# Heavy-chain and light-chain mutations in an antibody Fv against a cupin protein

The target was a bacterial cupin type-2 domain-containing protein.

Target sequence: MQVTTQETAQQTVVTVRPQEKLATVQHLPYFIGLSAATAGTRGLAMHLVVVPPGGRGEPHVHVGYETGIYILEGRIETRYGPGLAESVINEPGDFVFIPPGVPHQPVNLSATEPARAVIARNDANEADRVVPYDPREASASQ

Starting Fv, numbered sequentially along each chain: VH: QVQLQESGPGLVEPSGTLSLTCAVSGGSVNESFFWTWVRQTPGTGLEWIGEIFMLEFDFYNPSLKSRVTISVDKSKNQFSLKLSSVIAADTAAYYCARHDFSKFYYAYWGQGTLVTVSS VL: DIQMTQSPSSLSASVGDRVSITCRASQNINYWLNWYQQKPGKAPKLLINAATKLESGVPSRVSGSGSGTDFTLTISSLQSEDFATYYCQQYRISHNTFGQGTKVEIK

Structure prediction before any mutation:
């Protein structure tokens, strides 16, 4: 019987204080915020991401969902597109949109300062649909 | 190369506080790694206690969370474990370790130190 | 919490034997699993990360396989230095959990 559970979940404000981190294909520290598991969301995930000094995420693609990013701290070079041939530098206060299917890789350009961002995705269970991307296979890239 | 060394009293009275320090050499506690404590008994094997990342993000085993604190002393290049209200079941070998954020495994461990809770 | 169950809890084998140790997760952990070896009086040593990736310096007779919930560590031809206790460890979620261990003893 799921009708009462669904109605009850929508009537409660849920606060999540990150208590767990999630292993990710991009090999970056993700601190779990909002998801189906933590807050009962149906179409939203939101997490804190840290790119440590000198760090970078692994190249990857998001399958079937959109990603929005808000830069809280630090500077990130976002490499993207086939072969990761394009790039943009994002700074605190920037909003970044990554369409589904676009290969990308975040790179922290500082050897001494972390970069921090909030990410949002329109999929409540998105973590299992991140796919590694090999930029050397540009003819096979998405 | 990073080396980790546990130190602290090997004997703690019941109800007391277990207090251990991990000295870090060949690297800095201020580096972006997870600084971890693990314990081991012959009966229960390896048990993750908790860890701290960037002096800011701490995570604890739910079964120990009410009694445990992990902290960092940057000036001494050390991180520490405190476990309050100890009981006989807290008798174990205690290890400090370093967890690499990008690979999520413990490549560097201390030698371990036995702590006995006297009855 | 993700429970990790290893089997067997111990086994006896001779030099040259092929041995396999299994690890089962209580829920899907994809490939986020490590294998460690521990000898008496020593800290654990990482052998395999990400279920199948052999660490530098680990002999090629050691291999890992599996994904999802079922994982296997295999030693294809046991050597004298392989008598030890082996642990799996999940790291999909930050409350990292270890299997109970498998002791590999000389027959």
């Amino acid at each position: 019987m799921q009708v009462t559970t669904q109605e009850t979940a929508q009537q409660t404000v849920v606060t999540v204080r990150p208590q767990e981190k999630l292993a990710t294909v991009q090999h970056l520290p993700y601190f779990i915020g909002l998801s189906a598991a933590t807050a009962g969301t149906r179409g939203l995930a939101m997490h804190l991401v840290v790119v440590p000094p000198g760090g970078r995420g692994e190249p990857h693609v998001h399958v079937g969902y959109e990603t929005g990013i808000y830069i809280l701290e630090g500077r990130i070079e976002t490499r993207y597109g086939p072969g990761l041939a394009e790039s943009v530098i994002n700074e605190p206060g920037d909003f970044v949109f990554i369409p589904p299917g676009v290969p990308h890789q975040p790179v922290n350009l500082s050897a001494t300062e972390p970069a921090r961002a909030v990410i949002a995705r329109n999929d409540a269970n998105e973590a299992d649909r991140v796919v590694p991307y090999d930029p050397r296979e540009a003819s096979a890239s998405q | 190369q990073v080396q980790l060394q546990e130190s602290g009293p090997g004997l703690v009275e019941p109800s007391g506080t277990l207090s251990l320090t991990c000295a870090v050499s060949g690297g800095s506690v201020n580096e972006s790694f997870f600084w971890t404590w693990v314990r081991q008994t012959p009966g229960t094997g390896l048990e993750w206690i908790g860890e701290i990342f960037m002096l800011e993000f701490d995570f604890y085993n739910p079964s120990l969370k009410s009694r445990v604190t992990i902290s960092v002393d940057k000036s001494k290049n050390q991180f520490s474990l405190k476990l309050s209200s100890v009981i006989a079941a807290d008798t174990a070998a205690y290890y400090c370790a370093r967890h690499d954020f990008s690979k999520f495994y413990y490549a560097y461990w201390g030698q371990g130190t036995l702590v006995t809770v006297s009855s | 919490d993700i429970q990790m169950t290893q089997s067997p809890s111990s086994l006896s084998a001779s030099v040259g034997d092929r041995v396999s140790i299994t690890c089962r997760a209580s829920q899907n952990i994809n490939y986020w699993l490590n294998w460690y070896q521990q000898k008496p009086g020593k800290a654990p040593k990482l052998l395999i990360n990400a279920a199948t990736k052999l660490e530098s310096g680990v002999p090629s007779r050691v291999s890992g396989s599996g994904s999802g919930t079922d994982f296997t560590l295999t030693i294809s031809s046991l050597q004298s230095e392989d008598f030890a206790t082996y642990y799996c460890q999940q790291y999909r979620i930050s409350h990292n959990t270890f299997g109970q261990g498998t002791k590999v003893e000389i027959k």

All structures here were predicted, and the binding outcomes were computed from them rather than measured.

## Heavy-chain Phe57 to Met

Heavy-chain Phe57, in CDR-H2, rested against target Phe31, Leu48 and Val50. According to the structural model, mutating it to Met decreased binding, so the starting design remained the baseline.

Met57 reached only Phe31, although heavy-chain Phe34 and Phe53 picked up contacts on the same patch. A thin, flexible side chain probably covered these hydrophobic strand residues less well than a broad ring.

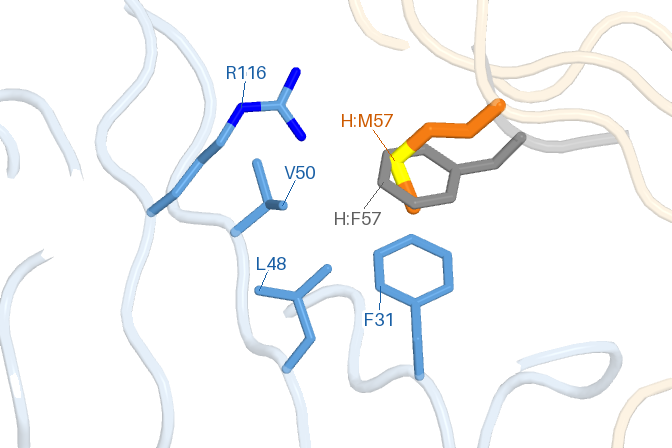
Heavy-chain Phe57 to Met, with the old side chain in gray, the new one in orange, and target Phe31, Leu48, Val50 and Arg116 in blue. Dashes in these pictures mark polar contacts in a single prediction; only those that persist from model to model count as bonds in the text.

## Light-chain Trp32 to Phe

In CDR-L1, light-chain Trp32 lay on a target loop at Ala23, Thr24 and Val25. The Phe variant was predicted to be the stronger binder and became the baseline.

Phe32 touched the same residues. Meanwhile, light-chain Tyr31 gained contact with target Val25, and light-chain Arg92 added a hydrogen bond to the backbone of target Ala23. The smaller ring may have let its neighbors settle closer, since its own contacts did not explain the gain.

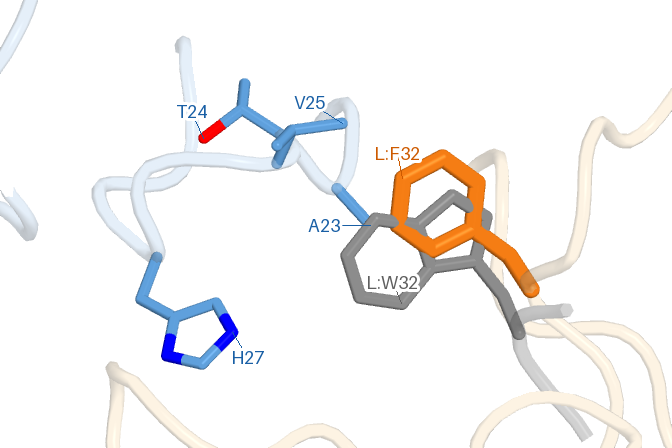
Light-chain Trp32 to Phe, beside target Ala23, Thr24, Val25 and His27.

## Light-chain Asn96 to Tyr

Light-chain Asn96, in CDR-L3, only grazed target Lys21. With Tyr in its place, predicted association was favored over the baseline, and the mutation was carried forward.

Tyr96 formed a hydrogen bond to Lys21. The longer side chain likely brought a polar group within useful reach of the lysine, outweighing the packing that light-chain Ser94 lost against target Glu20 and Lys21.

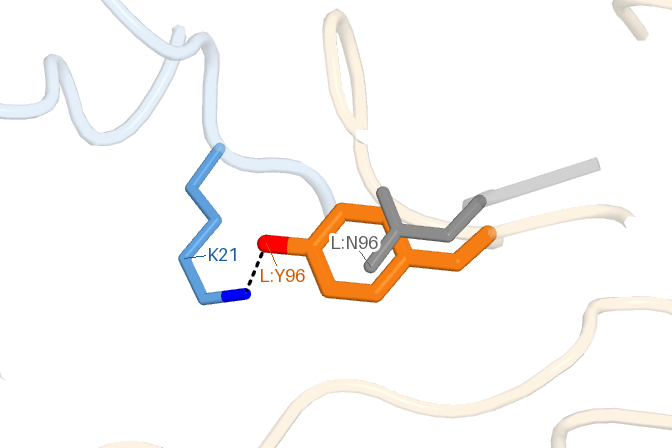
Light-chain Asn96 to Tyr, with target Lys21.

## Light-chain Tyr96 to Gly

Light-chain Tyr96, now hydrogen-bonded to target Lys21, was next mutated to Gly. This was a loss for predicted binding, and Tyr stayed.

Gly96 made no consistent contact with the target, and light-chain Ile93 came away from target Ile32. A new hydrogen bond between heavy-chain Lys65 and target Gln19 apparently did not compensate. Together, Asn, Tyr and Gly suggested that reaching Lys21 was what mattered here.

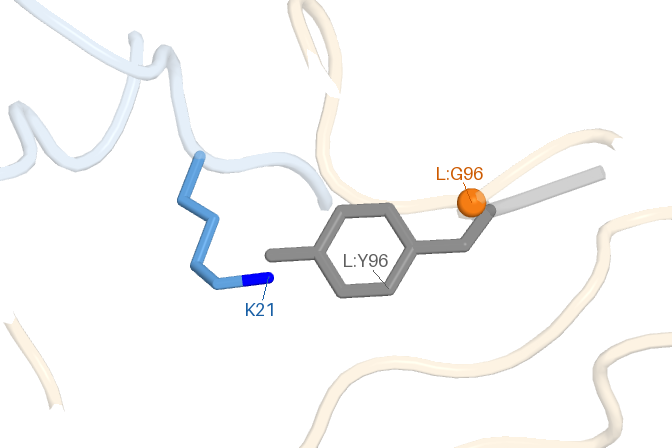
Light-chain Tyr96 to Gly, with target Lys21.

## Heavy-chain His99 to Glu and light-chain Ile93 to Arg

Heavy-chain His99, in CDR-H3, had only marginal contact with target Lys21, while light-chain Ile93, in CDR-L3, leaned on target Glu20 and Ile32. Mutating His99 to Glu and Ile93 to Arg together made computed binding stronger. Both entered the baseline.

Glu99 formed a salt bridge with Lys21, and Arg93 paired with target Glu20 and Glu126. Light-chain Tyr96 also gained packing against Lys21, while light-chain Arg92 lost its salt bridge to target Asp128. Better charge matching was the likely reason, but this variant could not divide the credit between the mutations.

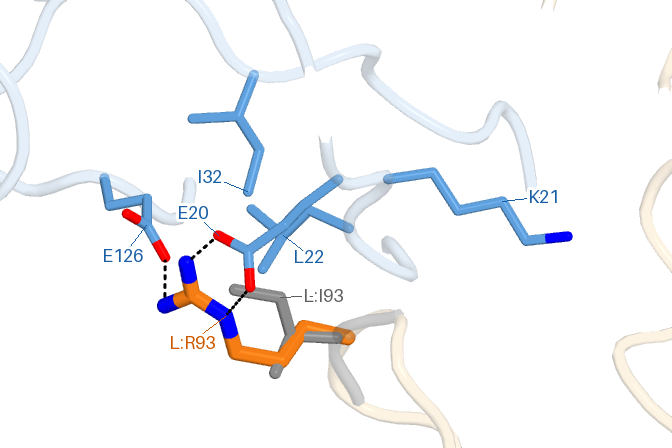
Light-chain Ile93 to Arg, among target Glu20, Lys21, Leu22, Ile32 and Glu126.

## Heavy-chain Ser102 to Thr

Heavy-chain Ser102, in CDR-H3, sat against target His27. In silico, the Thr variant's affinity was on par with the baseline, which kept Ser.

Thr102 still touched His27. Next door, heavy-chain Phe101 traded contact with target Leu28 for Val50. There seemed to be room for an extra methyl group, but little to gain from it.

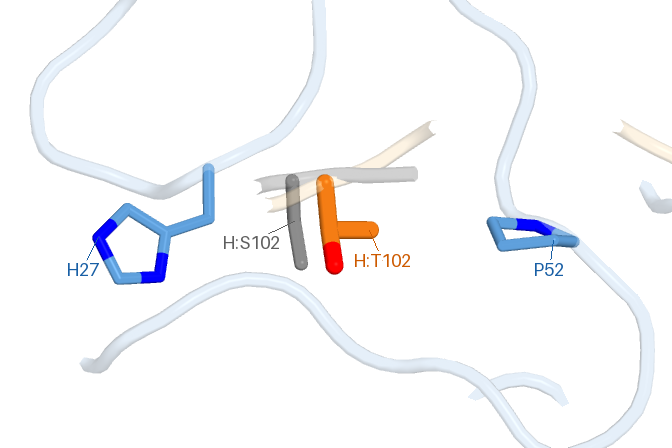
Heavy-chain Ser102 to Thr, near target His27 and Pro52.

## Heavy-chain Glu56 to Asp

Heavy-chain Glu56, in CDR-H2, formed a salt bridge with target Arg116. In the structural model, shortening it to Asp left binding essentially unaffected, and Glu was retained.

Asp56 had no stable target contact, and heavy-chain Phe57 also lost touch with Arg116. That salt bridge probably contributed little, as can happen when pairing charges barely repays the cost of taking them out of water.

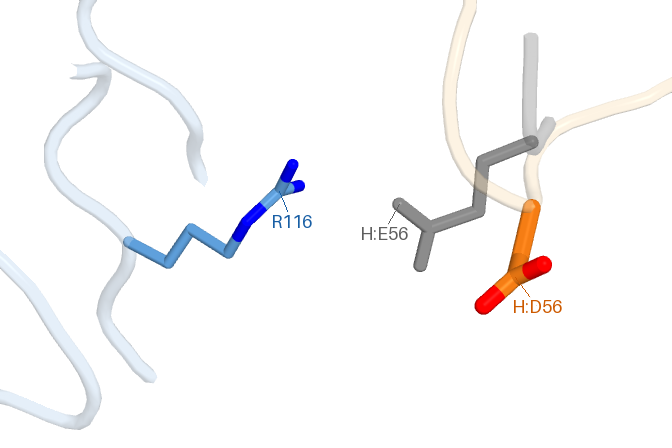
Heavy-chain Glu56 to Asp, with target Arg116.

## Heavy-chain Phe59 to Asn and Ser102 to Arg

Heavy-chain Phe59, in CDR-H2, covered target Gln19, Glu20 and Phe31, and heavy-chain Ser102 touched target His27. The variant combining Phe59 to Asn with Ser102 to Arg was modelled as the weaker binder, so neither mutation was kept.

Asn59 exchanged that packing for a hydrogen bond to the Gln19 backbone, and Arg102 bonded to His27 through its own backbone. Heavy-chain Phe101 and Phe104 lost contact with target Leu28 and Pro29, respectively. Reduced aromatic packing was a plausible cause, though neither mutation was tried alone.

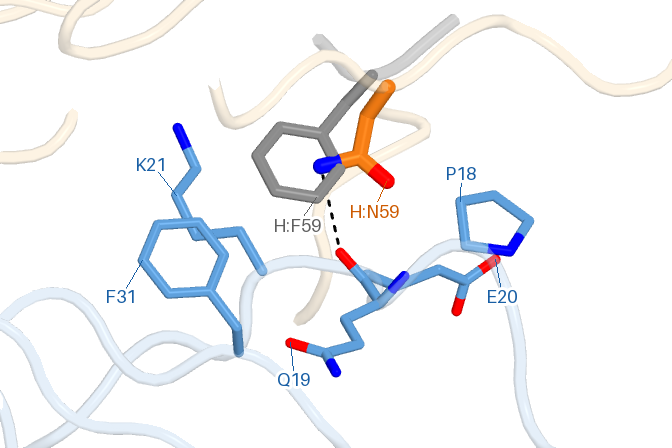
Heavy-chain Phe59 to Asn, beside target Pro18, Gln19, Glu20, Lys21 and Phe31.

## Light-chain Phe32 to Val

In the current baseline, light-chain Phe32 contacted target Ala23 and Thr24. For the binder carrying Val there, predicted association was strongly disfavored, and Phe remained.

Val32 made no lasting contact with the target, probably because it was too short to reach the loop. Of Trp, Phe and Val, the mid-sized ring appeared to fit this space best.

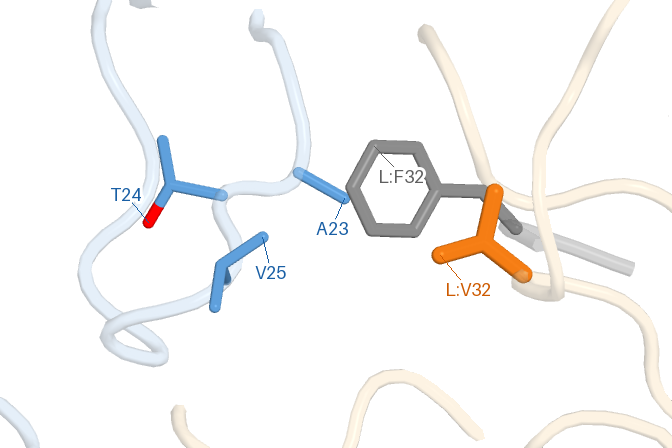
Light-chain Phe32 to Val, with target Ala23, Thr24 and Val25.

## Light-chain Arg93 to Glu

Light-chain Arg93 made salt bridges with target Glu20 and Glu126. Mutating it to Glu was a loss for modelled binding, leaving the baseline unchanged.

Glu93 still touched Glu20, but the salt bridges were gone and negative charges now sat side by side. Lost attraction and added repulsion likely both contributed, supporting a preference for positive charge here.

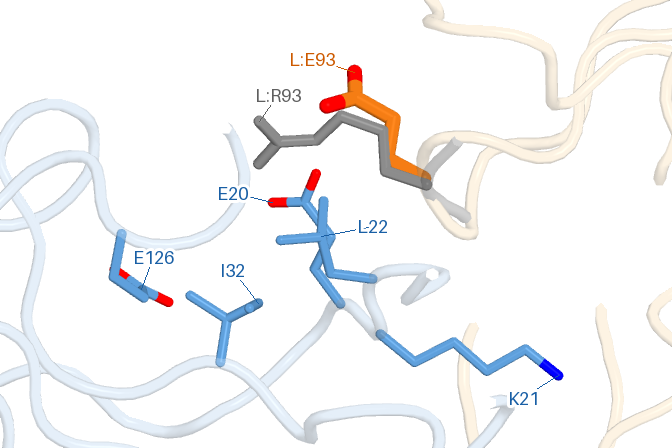
Light-chain Arg93 to Glu, among target Glu20, Lys21, Leu22, Ile32 and Glu126.

## Heavy-chain Phe104 to Leu and light-chain Ser94 to Tyr

Heavy-chain Phe104, in CDR-H3, nestled against target Ala23, His27 and Pro29. Light-chain Ser94, in CDR-L3, hydrogen-bonded to the backbone of target Lys21 through both its backbone and its hydroxyl. Phe104 to Leu together with Ser94 to Tyr made predicted binding weaker, and both were dropped.

Leu104 kept Ala23 and Pro29 but missed His27. Tyr94 lay against target Glu20 and Lys21 and hydrogen-bonded to the lysine, but the backbone pairing disappeared. Either loss could have explained the result.

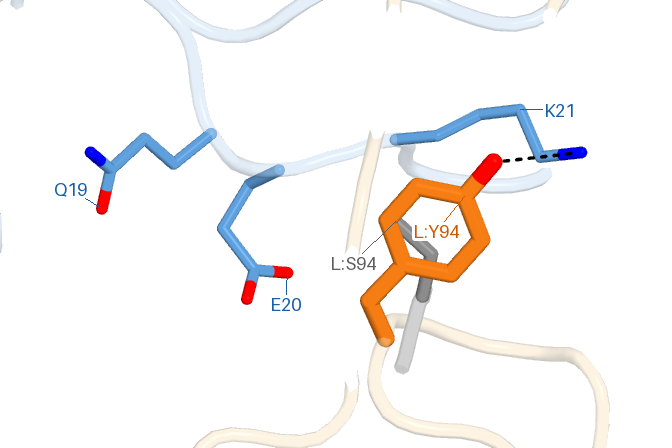
Light-chain Ser94 to Tyr, beside target Gln19, Glu20 and Lys21.

## Heavy-chain Phe53 to Trp

Heavy-chain Phe53, in CDR-H2, touched target Phe31 and Val50. The Trp variant's computed affinity was about level with the baseline, so Phe stayed.

Trp53 kept only Val50, and the surrounding contacts shifted. For example, heavy-chain Phe57 gained target Pro18, while heavy-chain Met54 lost target Pro114. The gains and losses around the larger ring seemed to cancel.

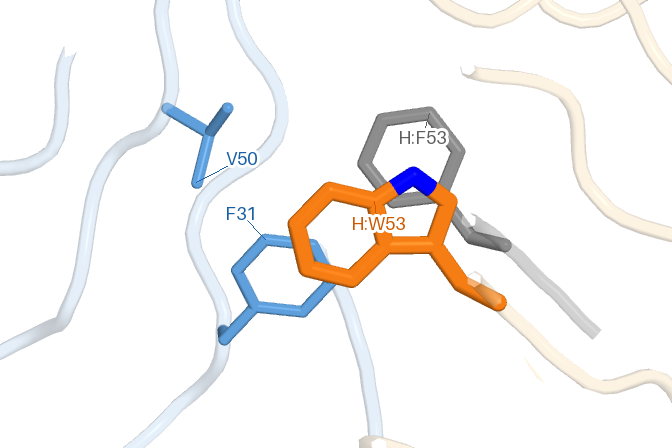
Heavy-chain Phe53 to Trp, with target Phe31 and Val50.

## Heavy-chain Phe53 to Ile and Phe59 to Arg

Both heavy-chain rings touched target Phe31, with Phe53 also on target Val50 and Phe59 on target Gln19 and Glu20. According to the model, Phe53 to Ile plus Phe59 to Arg decreased binding sharply. The baseline held.

Ile53 had no persistent target contact, and Arg59 retained only Phe31. Removing both rings probably stripped much of the cover from this hydrophobic patch, although each mutation's share was unresolved.

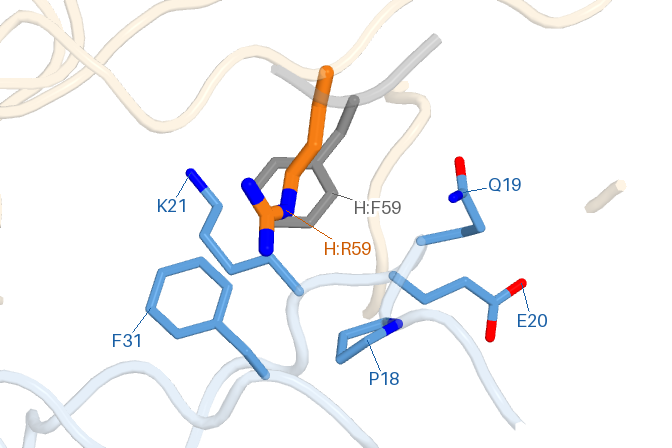
Heavy-chain Phe59 to Arg, near target Pro18, Gln19, Glu20, Lys21 and Phe31.

## Light-chain Tyr31 to Asp

Light-chain Tyr31, in CDR-L1, rested on target Val25. The Asp variant was predicted to bind about as well as the baseline and was not adopted.

Asp31 made no reliable contact with the target, suggesting that the packing on Val25 was dispensable.

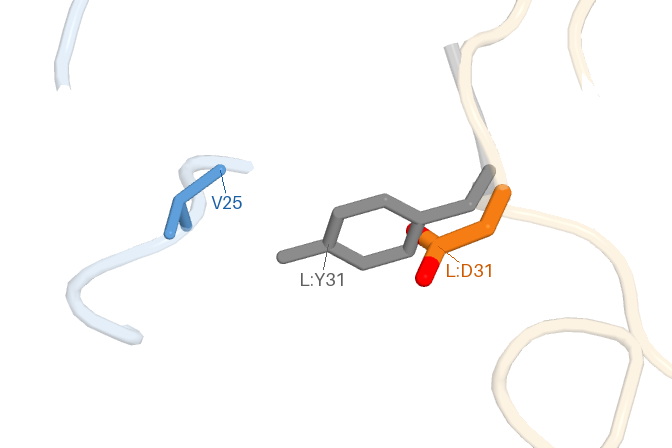
Light-chain Tyr31 to Asp, with target Val25.

## The final design and what the predictions favored

The best design combined heavy-chain His99 to Glu with light-chain Trp32 to Phe, Ile93 to Arg and Asn96 to Tyr. Its predicted binding was far better than that of the starting Fv, and its interface was modelled with confidence.

Final sequences: VH: QVQLQESGPGLVEPSGTLSLTCAVSGGSVNESFFWTWVRQTPGTGLEWIGEIFMLEFDFYNPSLKSRVTISVDKSKNQFSLKLSSVIAADTAAYYCAREDFSKFYYAYWGQGTLVTVSS VL: DIQMTQSPSSLSASVGDRVSITCRASQNINYFLNWYQQKPGKAPKLLINAATKLESGVPSRVSGSGSGTDFTLTISSLQSEDFATYYCQQYRRSHYTFGQGTKVEIK

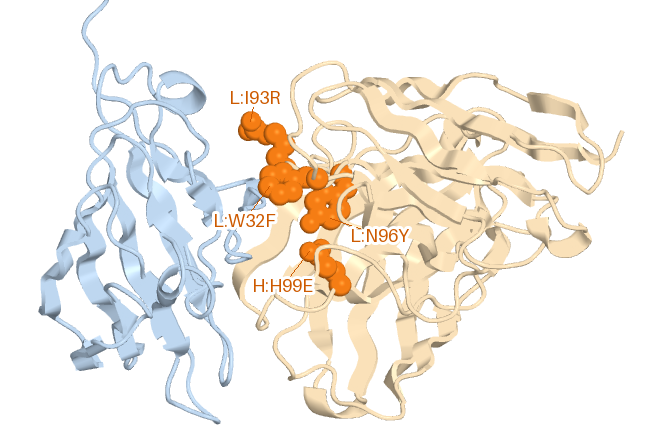
The whole final complex, with the target in pale blue, the binder in pale orange and the side chains that differ from the start as orange spheres.

The predictions favored complementary charges around target Glu20 and Lys21. Lys21 paired with Glu at heavy-chain positions 51 and 99 and hydrogen-bonded to light-chain Tyr96, while light-chain Ser94 held its backbone. Target Glu20 and Glu126 were best matched by Arg at light-chain position 93. Heavy-chain Glu51 was never varied, and heavy-chain position 99 and light-chain position 94 changed only in pairs, so their individual roles were less certain.

They also favored aromatic packing: Phe at light-chain position 32 against target Ala23 and Thr24, and Phe at heavy-chain position 57 over target Phe31, Leu48 and Val50. Paired mutations suggested keeping rings at heavy-chain positions 53, 59 and 104 too. There was latitude for Trp53, Asp56 or Thr102 in the heavy chain and Asp31 in the light chain, each tried singly.

By these predictions, the things to avoid were non-aromatic replacements for the central rings, a negative charge facing target Glu20, and a residue at light-chain position 96 too short to hydrogen-bond to target Lys21.